# Side-chain swaps in a nanobody against single-stranded DNA-binding protein

A leucine on a helix of the target lay where the CDR2 and CDR3 loops of a designed nanobody met. The target was single-stranded DNA-binding protein from Pseudomonadota, and the nanobody was changed one swap at a time, each trial being compared with the best design so far, the current lead. All structures and effects described here came from a computer model's assessment of the interface, and none was measured.

Target sequence: MDRASFELIGNVGKLEIKPTNSGRQVAIISLATSERWKTEDGEKHERTYWHRVAVFAPAKVALIASMVQQGTRLRLVGQIRPGSWEDERGQTRYTVEFVISGVGEVEILARGKPKADAERAADKANASGSTGSARRTPA

Starting nanobody: EVQLVESGGGLVQPGGSLRLSCAASGGTSSNYIMGWFRQAPGKEREFVAAILRSDGSAAYADSVKGRFTISADNSKNTAYLQMNSLKPEDTAVYYCAKYKYLNPTDWGQGTLVTVSS

A model of the two together, with the target as the first chain:
Amino acid sequence: MDRASFELIGNVGKLEIKPTNSGRQVAIISLATSERWKTEDGEKHERTYWHRVAVFAPAKVALIASMVQQGTRLRLVGQIRPGSWEDERGQTRYTVEFVISGVGEVEILARGKPKADAERAADKANASGSTGSARRTPA
Amino acid sequence: EVQLVESGGGLVQPGGSLRLSCAASGGTSSNYIMGWFRQAPGKEREFVAAILRSDGSAAYADSVKGRFTISADNSKNTAYLQMNSLKPEDTAVYYCAKYKYLNPTDWGQGTLVTVSS
Repeated sequence: MDRASFELIGNVGKLEIKPTNSGRQVAIISLATSERWKTEDGEKHERTYWHRVAVFAPAKVALIASMVQQGTRLRLVGQIRPGSWEDERGQTRYTVEFVISGVGEVEILARGKPKADAERAADKANASGSTGSARRTPA
Repeated sequence: EVQLVESGGGLVQPGGSLRLSCAASGGTSSNYIMGWFRQAPGKEREFVAAILRSDGSAAYADSVKGRFTISADNSKNTAYLQMNSLKPEDTAVYYCAKYKYLNPTDWGQGTLVTVSS
């Protein structure tokens, strides 16, 4: 059986519940993941990536709407769906969507903090390539 | 091994009420989400309601919002479904489910609810 899947473990920045054209609901999760490393001189660095995940299974959407909030730590497993569209100039633009349907997984790892802190972090993610600062390790 | 036992099903007139119970036994104390699904003859099993036992957060299918209420008694490891204003389209076998994450993984044997005049 062919497969194209993703796994993300991170914290919810923004959660939106929206109707689709069919009248069913979709949950749109903005999830932050972080990568940490050290440079050769021992300075610590951190970079945060933001991922958009769409959840279409109605039962999962209902649970997410009730049980998931800004700051919640999630493990998400689902399908990678490439797509394309034509812009106003006639050029093809390519997308990659992360989608969770009936067979995907949503795991609540921790409920997290109230929305104020996570919302501020989510708002800053698109403007910055890094959320971490350089840190020196004591020698 | 987790065992789920439903009770409370039966025959009821339209507009009537029933309360379903689901007792969990042999399971773990980490059983945080329990829920209800139903299956009418010739149809797929559909979500009805679920509750996160730790804080009482509940989710409902649109078709039952305002009429059904899910609750839990954690001391008895039991979930309840209060069904009010019942309609003939609520006729189904109702299944209790225990969740792993947000996926239902363990099921009871079901209890029949018939709404008919």

Residues are numbered sequentially along each chain, not by an antibody scheme. That leucine, target Leu63, initially touched binder Ala50, Ala59, Tyr99 and Leu102. Nearby, binder Leu52 rested on target Met67, and binder Asp55 formed a salt bridge with target Arg111.

## Trial 1: L52I

The L52I swap in CDR2 made predicted binding much weaker. Leucine had lain against target Met67, whereas the isoleucine variant could not be placed reliably. These side chains are equal in size, so the shift in branching may have been the problem.

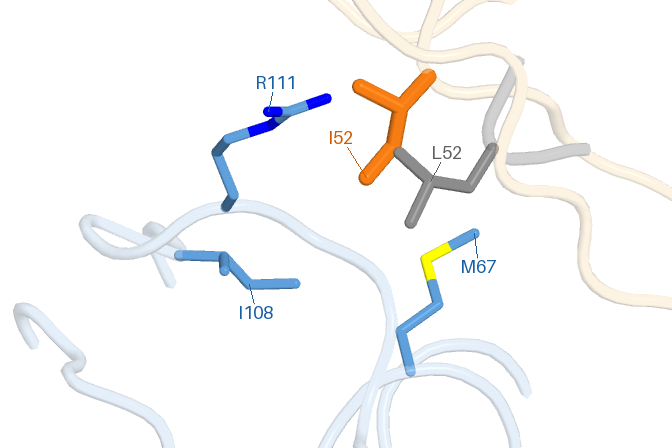
L52I, with the old side chain gray, the new one orange, and target Met67, Ile108 and Arg111 blue. Here and below, any dashes link polar atoms that lie close in one sampled model; some don't hold up in repeat predictions, and the text doesn't count them.

## Trial 2: I33V

With I33V in CDR1, predicted binding was essentially unchanged, and the swap was not kept. Ile33 had only grazed target Met67, while valine settled against it. Binder Ser57 also gained contact with Met67, but binder Phe47 left target Ala59, so gains and losses may have cancelled.

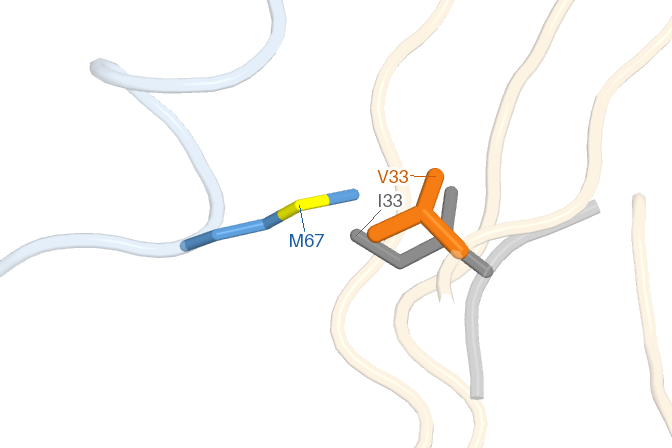
I33V beside target Met67.

## Trial 3: Y101I

Predicted binding weakened after Y101I in CDR3. Tyrosine had touched target Glu107, and isoleucine touched both Glu107 and Glu105. A purely aliphatic group may suit these acidic residues less well than a ring bearing a hydroxyl.

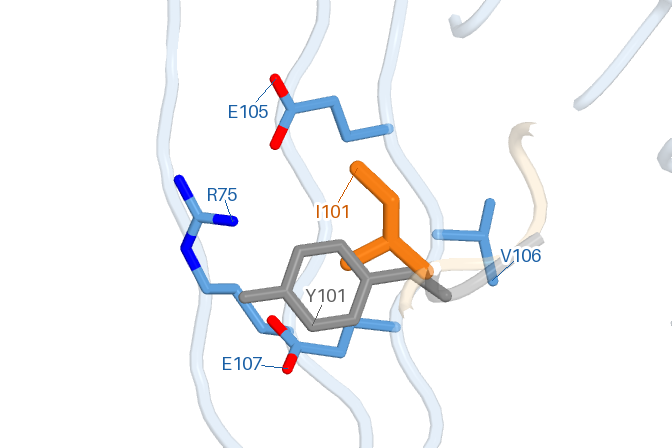
Y101I with target Arg75, Glu105, Val106 and Glu107.

## Trial 4: L52F

L52F gave far weaker predicted binding. Where leucine had met target Met67, phenylalanine left the model without a dependable arrangement of the complex. The rigid ring may have been too bulky, although there were no reliable contacts to confirm this.

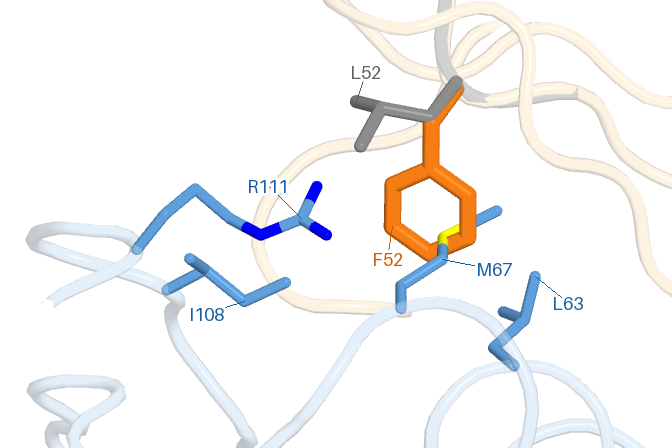
L52F laid onto the earlier design's pose, with target Leu63, Met67, Ile108 and Arg111.

## Trial 5: A59I

The CDR2 swap A59I sharply weakened predicted binding. The binder's alanine had nestled against target Ala62 and Leu63, and with isoleucine the nanobody's placement became uncertain. So close to a helix, there was perhaps room for little more than a methyl group.

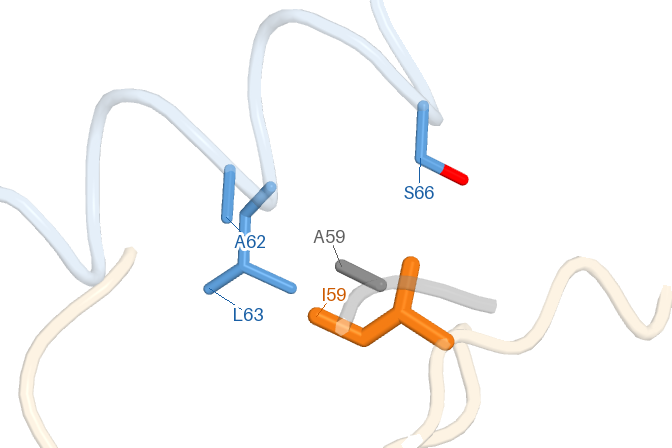
A59I facing target Ala62, Leu63 and Ser66.

## Trial 6: S57A

Predicted binding grew stronger with S57A in CDR2, and this variant became the current lead. Serine had only brushed target Ser66, Met67 and Arg111. Alanine packed against Arg111, as binder Leu52 and Asp55 now did too. Backbone hydrogen bonds shifted, appearing at target Lys60 and disappearing at Ser66 and Val106. Removing a hydroxyl with no good partner may have lowered the cost of shedding water.

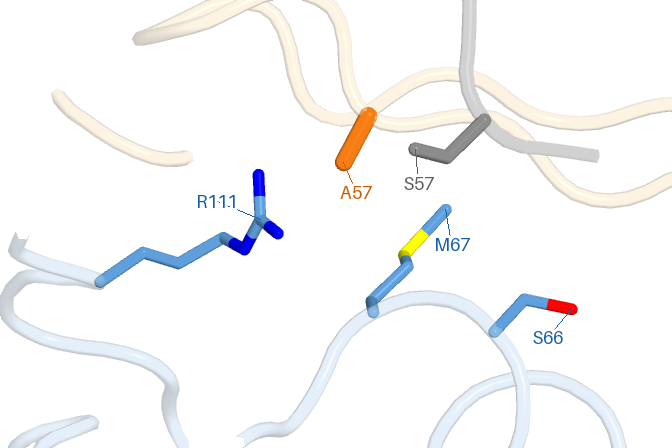
S57A near target Ser66, Met67 and Arg111.

## Trial 7: I33L

On the new lead, I33L weakened predicted binding. Ile33 had by now reached both target Leu63 and Met67, but leucine kept only Met67, and binder Tyr101 and Leu102 lost contacts with target Lys60. Since valine had been tolerated, this position may prefer a side chain that branches next to the backbone.

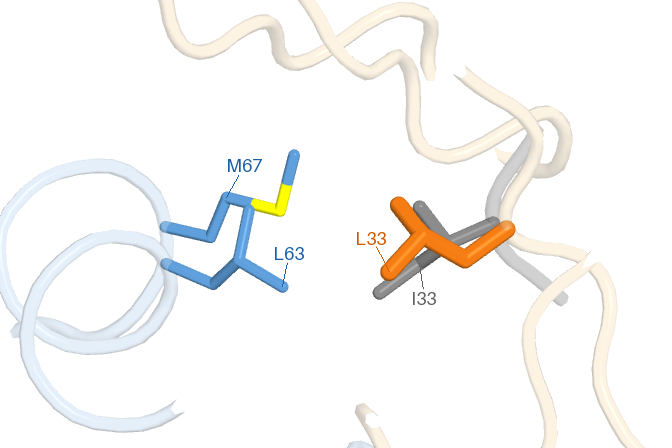
I33L alongside target Leu63 and Met67.

## Trial 8: L102F

The CDR3 swap L102F strengthened predicted binding and was carried forward with S57A. Phenylalanine retained leucine's contacts with target Lys60, Leu63, Ile64 and Val106, and extended to Met67 and Ile108. The backbone hydrogen bonds with target Val106 and Ser66 returned, although the one to Lys60 and some packing against Arg111 were lost. The ring probably filled the hydrophobic space between helix and strand more completely.

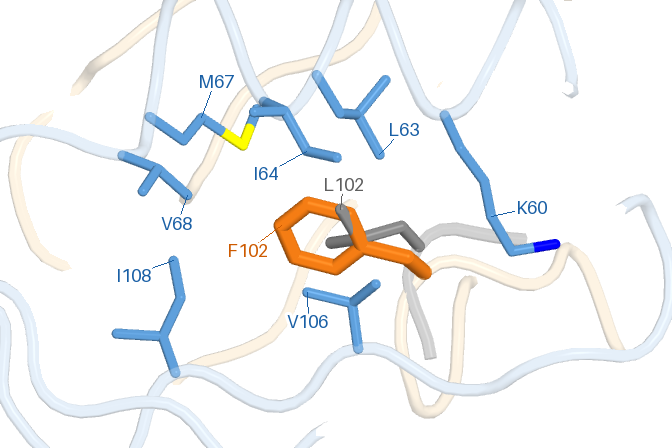
L102F among target Lys60, Leu63, Ile64, Met67, Val106 and Ile108.

## Trial 9: F102W

After F102W, predicted binding was much weaker. Tryptophan reached most of the same target residues but lost Met67 and the backbone hydrogen bond with Val106. Binder Ile33, Phe47 and Ala50 also lost contacts with the helix, suggesting that the larger ring wedged the surfaces apart.

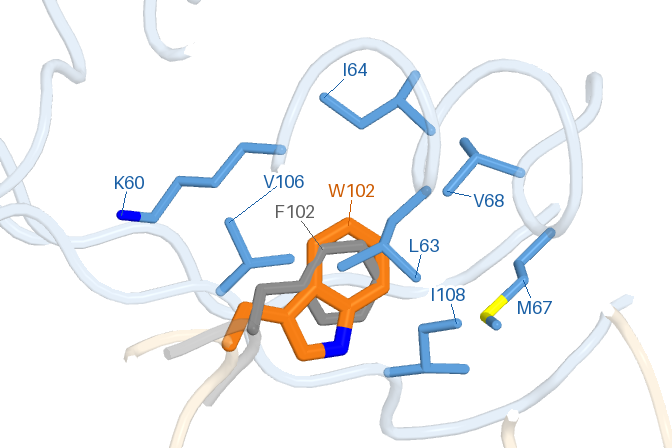
F102W amid target Lys60, Leu63, Ile64, Met67, Val106 and Ile108.

## Trial 10: L52V

Weaker predicted binding followed L52V. Valine still touched target Met67, but binder Ile33 no longer did, and binder Phe47 and Ala50 came away from target Leu63. With smaller, equal-sized and larger replacements all faring worse, leucine's particular shape seemed to matter.

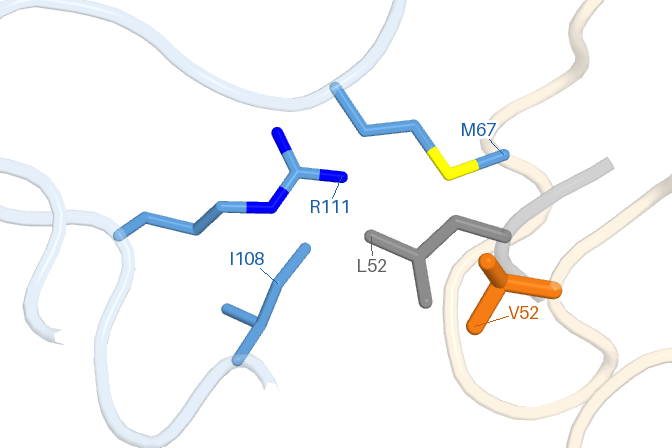
L52V with target Met67, Ile108 and Arg111.

## Trial 11: Y99F

Y99F in CDR3 produced stronger predicted binding and joined S57A and L102F in the current lead. Both rings lay against target Leu63. The contacts did not explain the gain: binder Phe47 and Ala50 left Leu63, and binder Phe102 lost its backbone hydrogen bond with target Val106. Tyrosine's hydroxyl may have been costly to bury on this nonpolar surface.

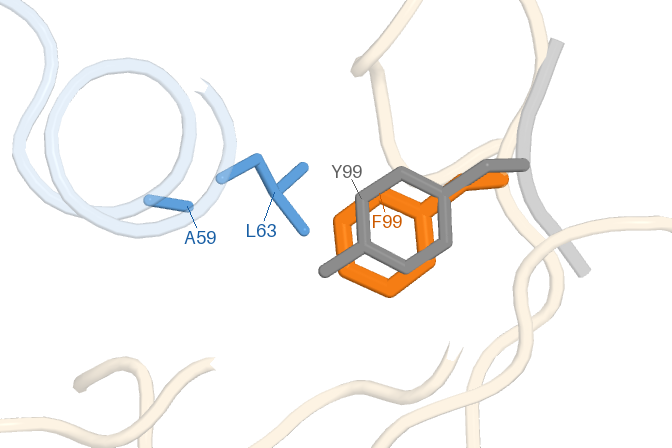
Y99F next to target Ala59 and Leu63.

## Trial 12: A57L

A57L left predicted binding about level, so alanine stayed. In the current lead, Ala57 only skimmed target Ser66, Met67 and Arg111. Leucine made fuller contact with Met67, but that extra hydrophobic contact brought no evident benefit.

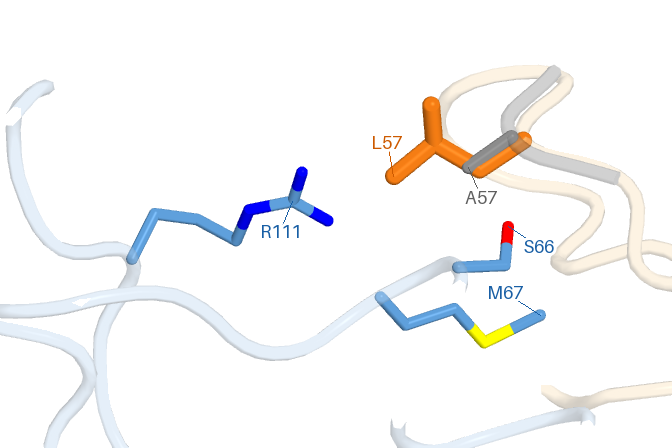
A57L beside target Ser66, Met67 and Arg111.

## Trial 13: I51V

Predicted binding hardly moved with I51V in CDR2, and the current lead was retained. Isoleucine and valine each made only glancing contact with target Met67, so the deleted methyl group probably contributed little to the interface.

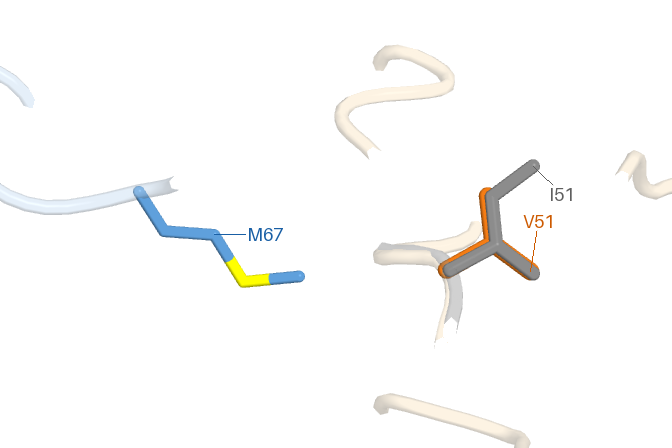
I51V and target Met67.

## Trial 14: F99T

The F99T swap greatly weakened predicted binding. Phenylalanine had covered target Leu63, whereas threonine made no consistent contact with the target. Binder Phe47 and Leu52 gained contacts, but binder Ala58 lost its hydrogen bond to target Ser66, and binder Ala59 left target Ala62. Threonine was probably too short and polar to replace either aromatic ring.

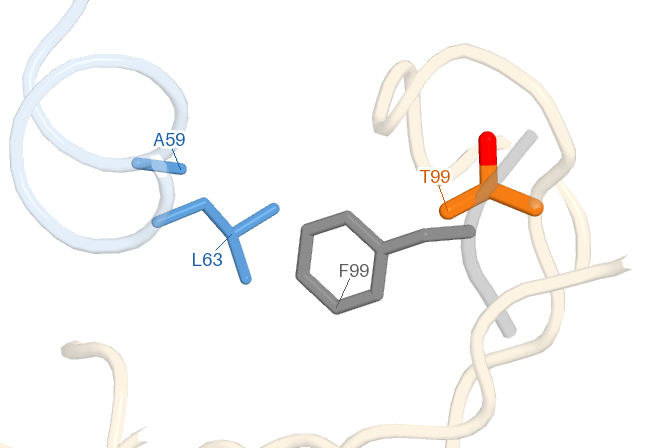
F99T near target Ala59 and Leu63.

## Trial 15: A57R

A57R made no appreciable difference to predicted binding and was not adopted. Reaching farther than alanine, arginine lay against target Met67 and hydrogen-bonded to its backbone, but also brought a positive charge close to target Arg111. These effects may have offset each other. Given leucine's similar result, the earlier gain here may have owed more to removing serine than to any particular new contact.

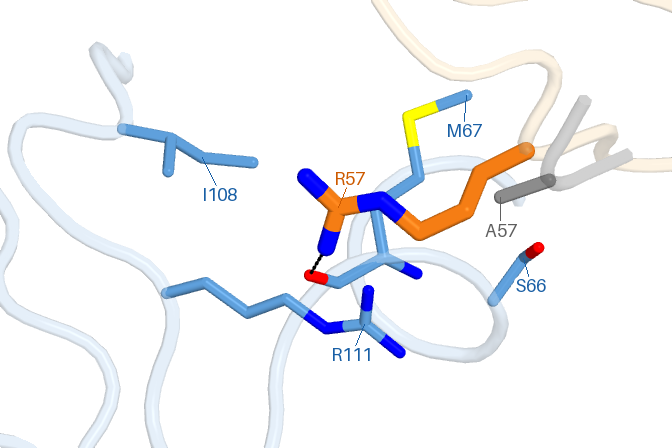
A57R with target Ser66, Met67, Ile108 and Arg111.

## Trial 16: F102Q

Predicted binding became far weaker with F102Q. Phenylalanine had been surrounded by target Lys60, Leu63, Ile64, Val106 and Ile108, and the glutamine variant yielded no trustworthy binding geometry. A polar amide was presumably a poor match for this largely hydrophobic pocket.

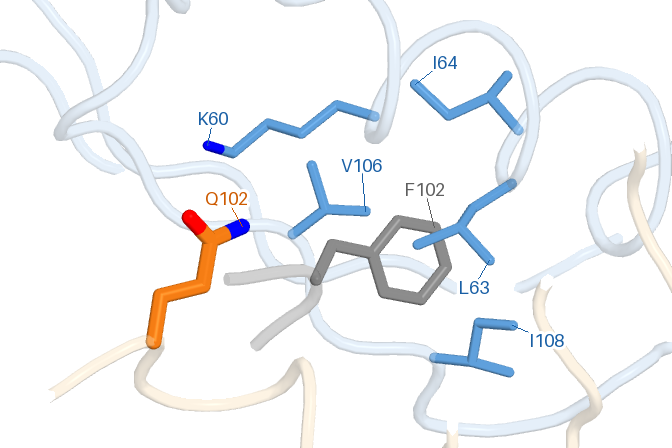
F102Q superimposed on the earlier design's pose, with target Lys60, Leu63, Ile64, Val106 and Ile108.

## Trial 17: A59T

A59T led to much weaker predicted binding. Threonine kept alanine's contacts with target Ala62 and Leu63, added Ser66, and hydrogen-bonded to the Ala62 backbone, so the contacts alone did not explain the drop. Together with A59I, the result suggested that a larger, branched side chain crowded the helix.

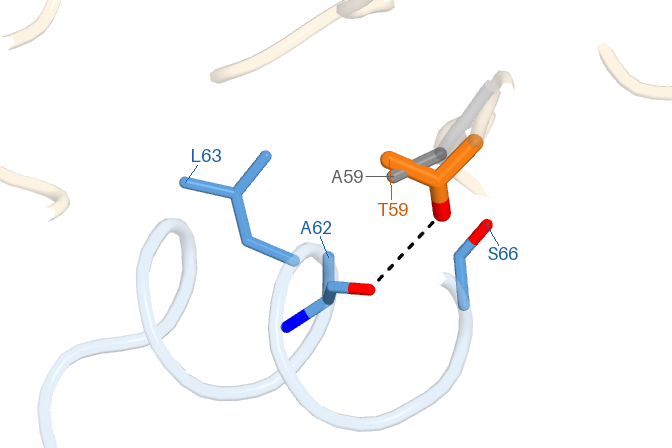
A59T against target Ala62, Leu63 and Ser66.

## The final design: S57A, Y99F and L102F

The best design was the lead from trial 11, carrying S57A, Y99F and L102F. Its predicted binding was much stronger than that of the starting nanobody, and its interface was modelled with confidence.

Final nanobody: EVQLVESGGGLVQPGGSLRLSCAASGGTSSNYIMGWFRQAPGKEREFVAAILRSDGAAAYADSVKGRFTISADNSKNTAYLQMNSLKPEDTAVYYCAKFKYFNPTDWGQGTLVTVSS

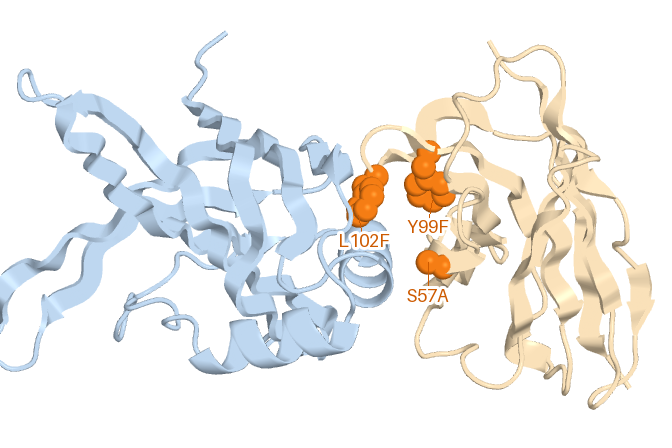
The whole final complex, with the target pale blue, the binder pale orange, and the side chains changed by S57A, Y99F and L102F as orange spheres.

## What this target wants from a binder

The predictions favored closely fitted hydrophobic side chains along the target helix bearing Leu63 and Met67 and the neighboring strand. Phenylalanine did best at binder position 102, between helix and strand, and at 99, over target Leu63. They also favored leucine at binder position 52 against target Met67, alanine at 59 against the helix, and isoleucine or valine at 33.

Around this core, binder Tyr101 was preferred to isoleucine beside target Glu105 and Glu107. The final model also included a salt bridge from binder Asp55 to target Arg111, and hydrogen bonds from binder Asn103 to target Lys60 and Gly104 and from the binder's Ala58 backbone to target Ser66, although those binder residues were never swapped. Binder position 57 accepted alanine, leucine or arginine about equally, and 51 tolerated valine.

The predictions disfavored reshaping binder Leu52, leucine at 33, larger branched residues at 59, threonine at 99, and either the bulk of tryptophan or the polarity of glutamine at 102. Across the trials, matching each position's size and shape was a better guide to predicted binding than adding contacts.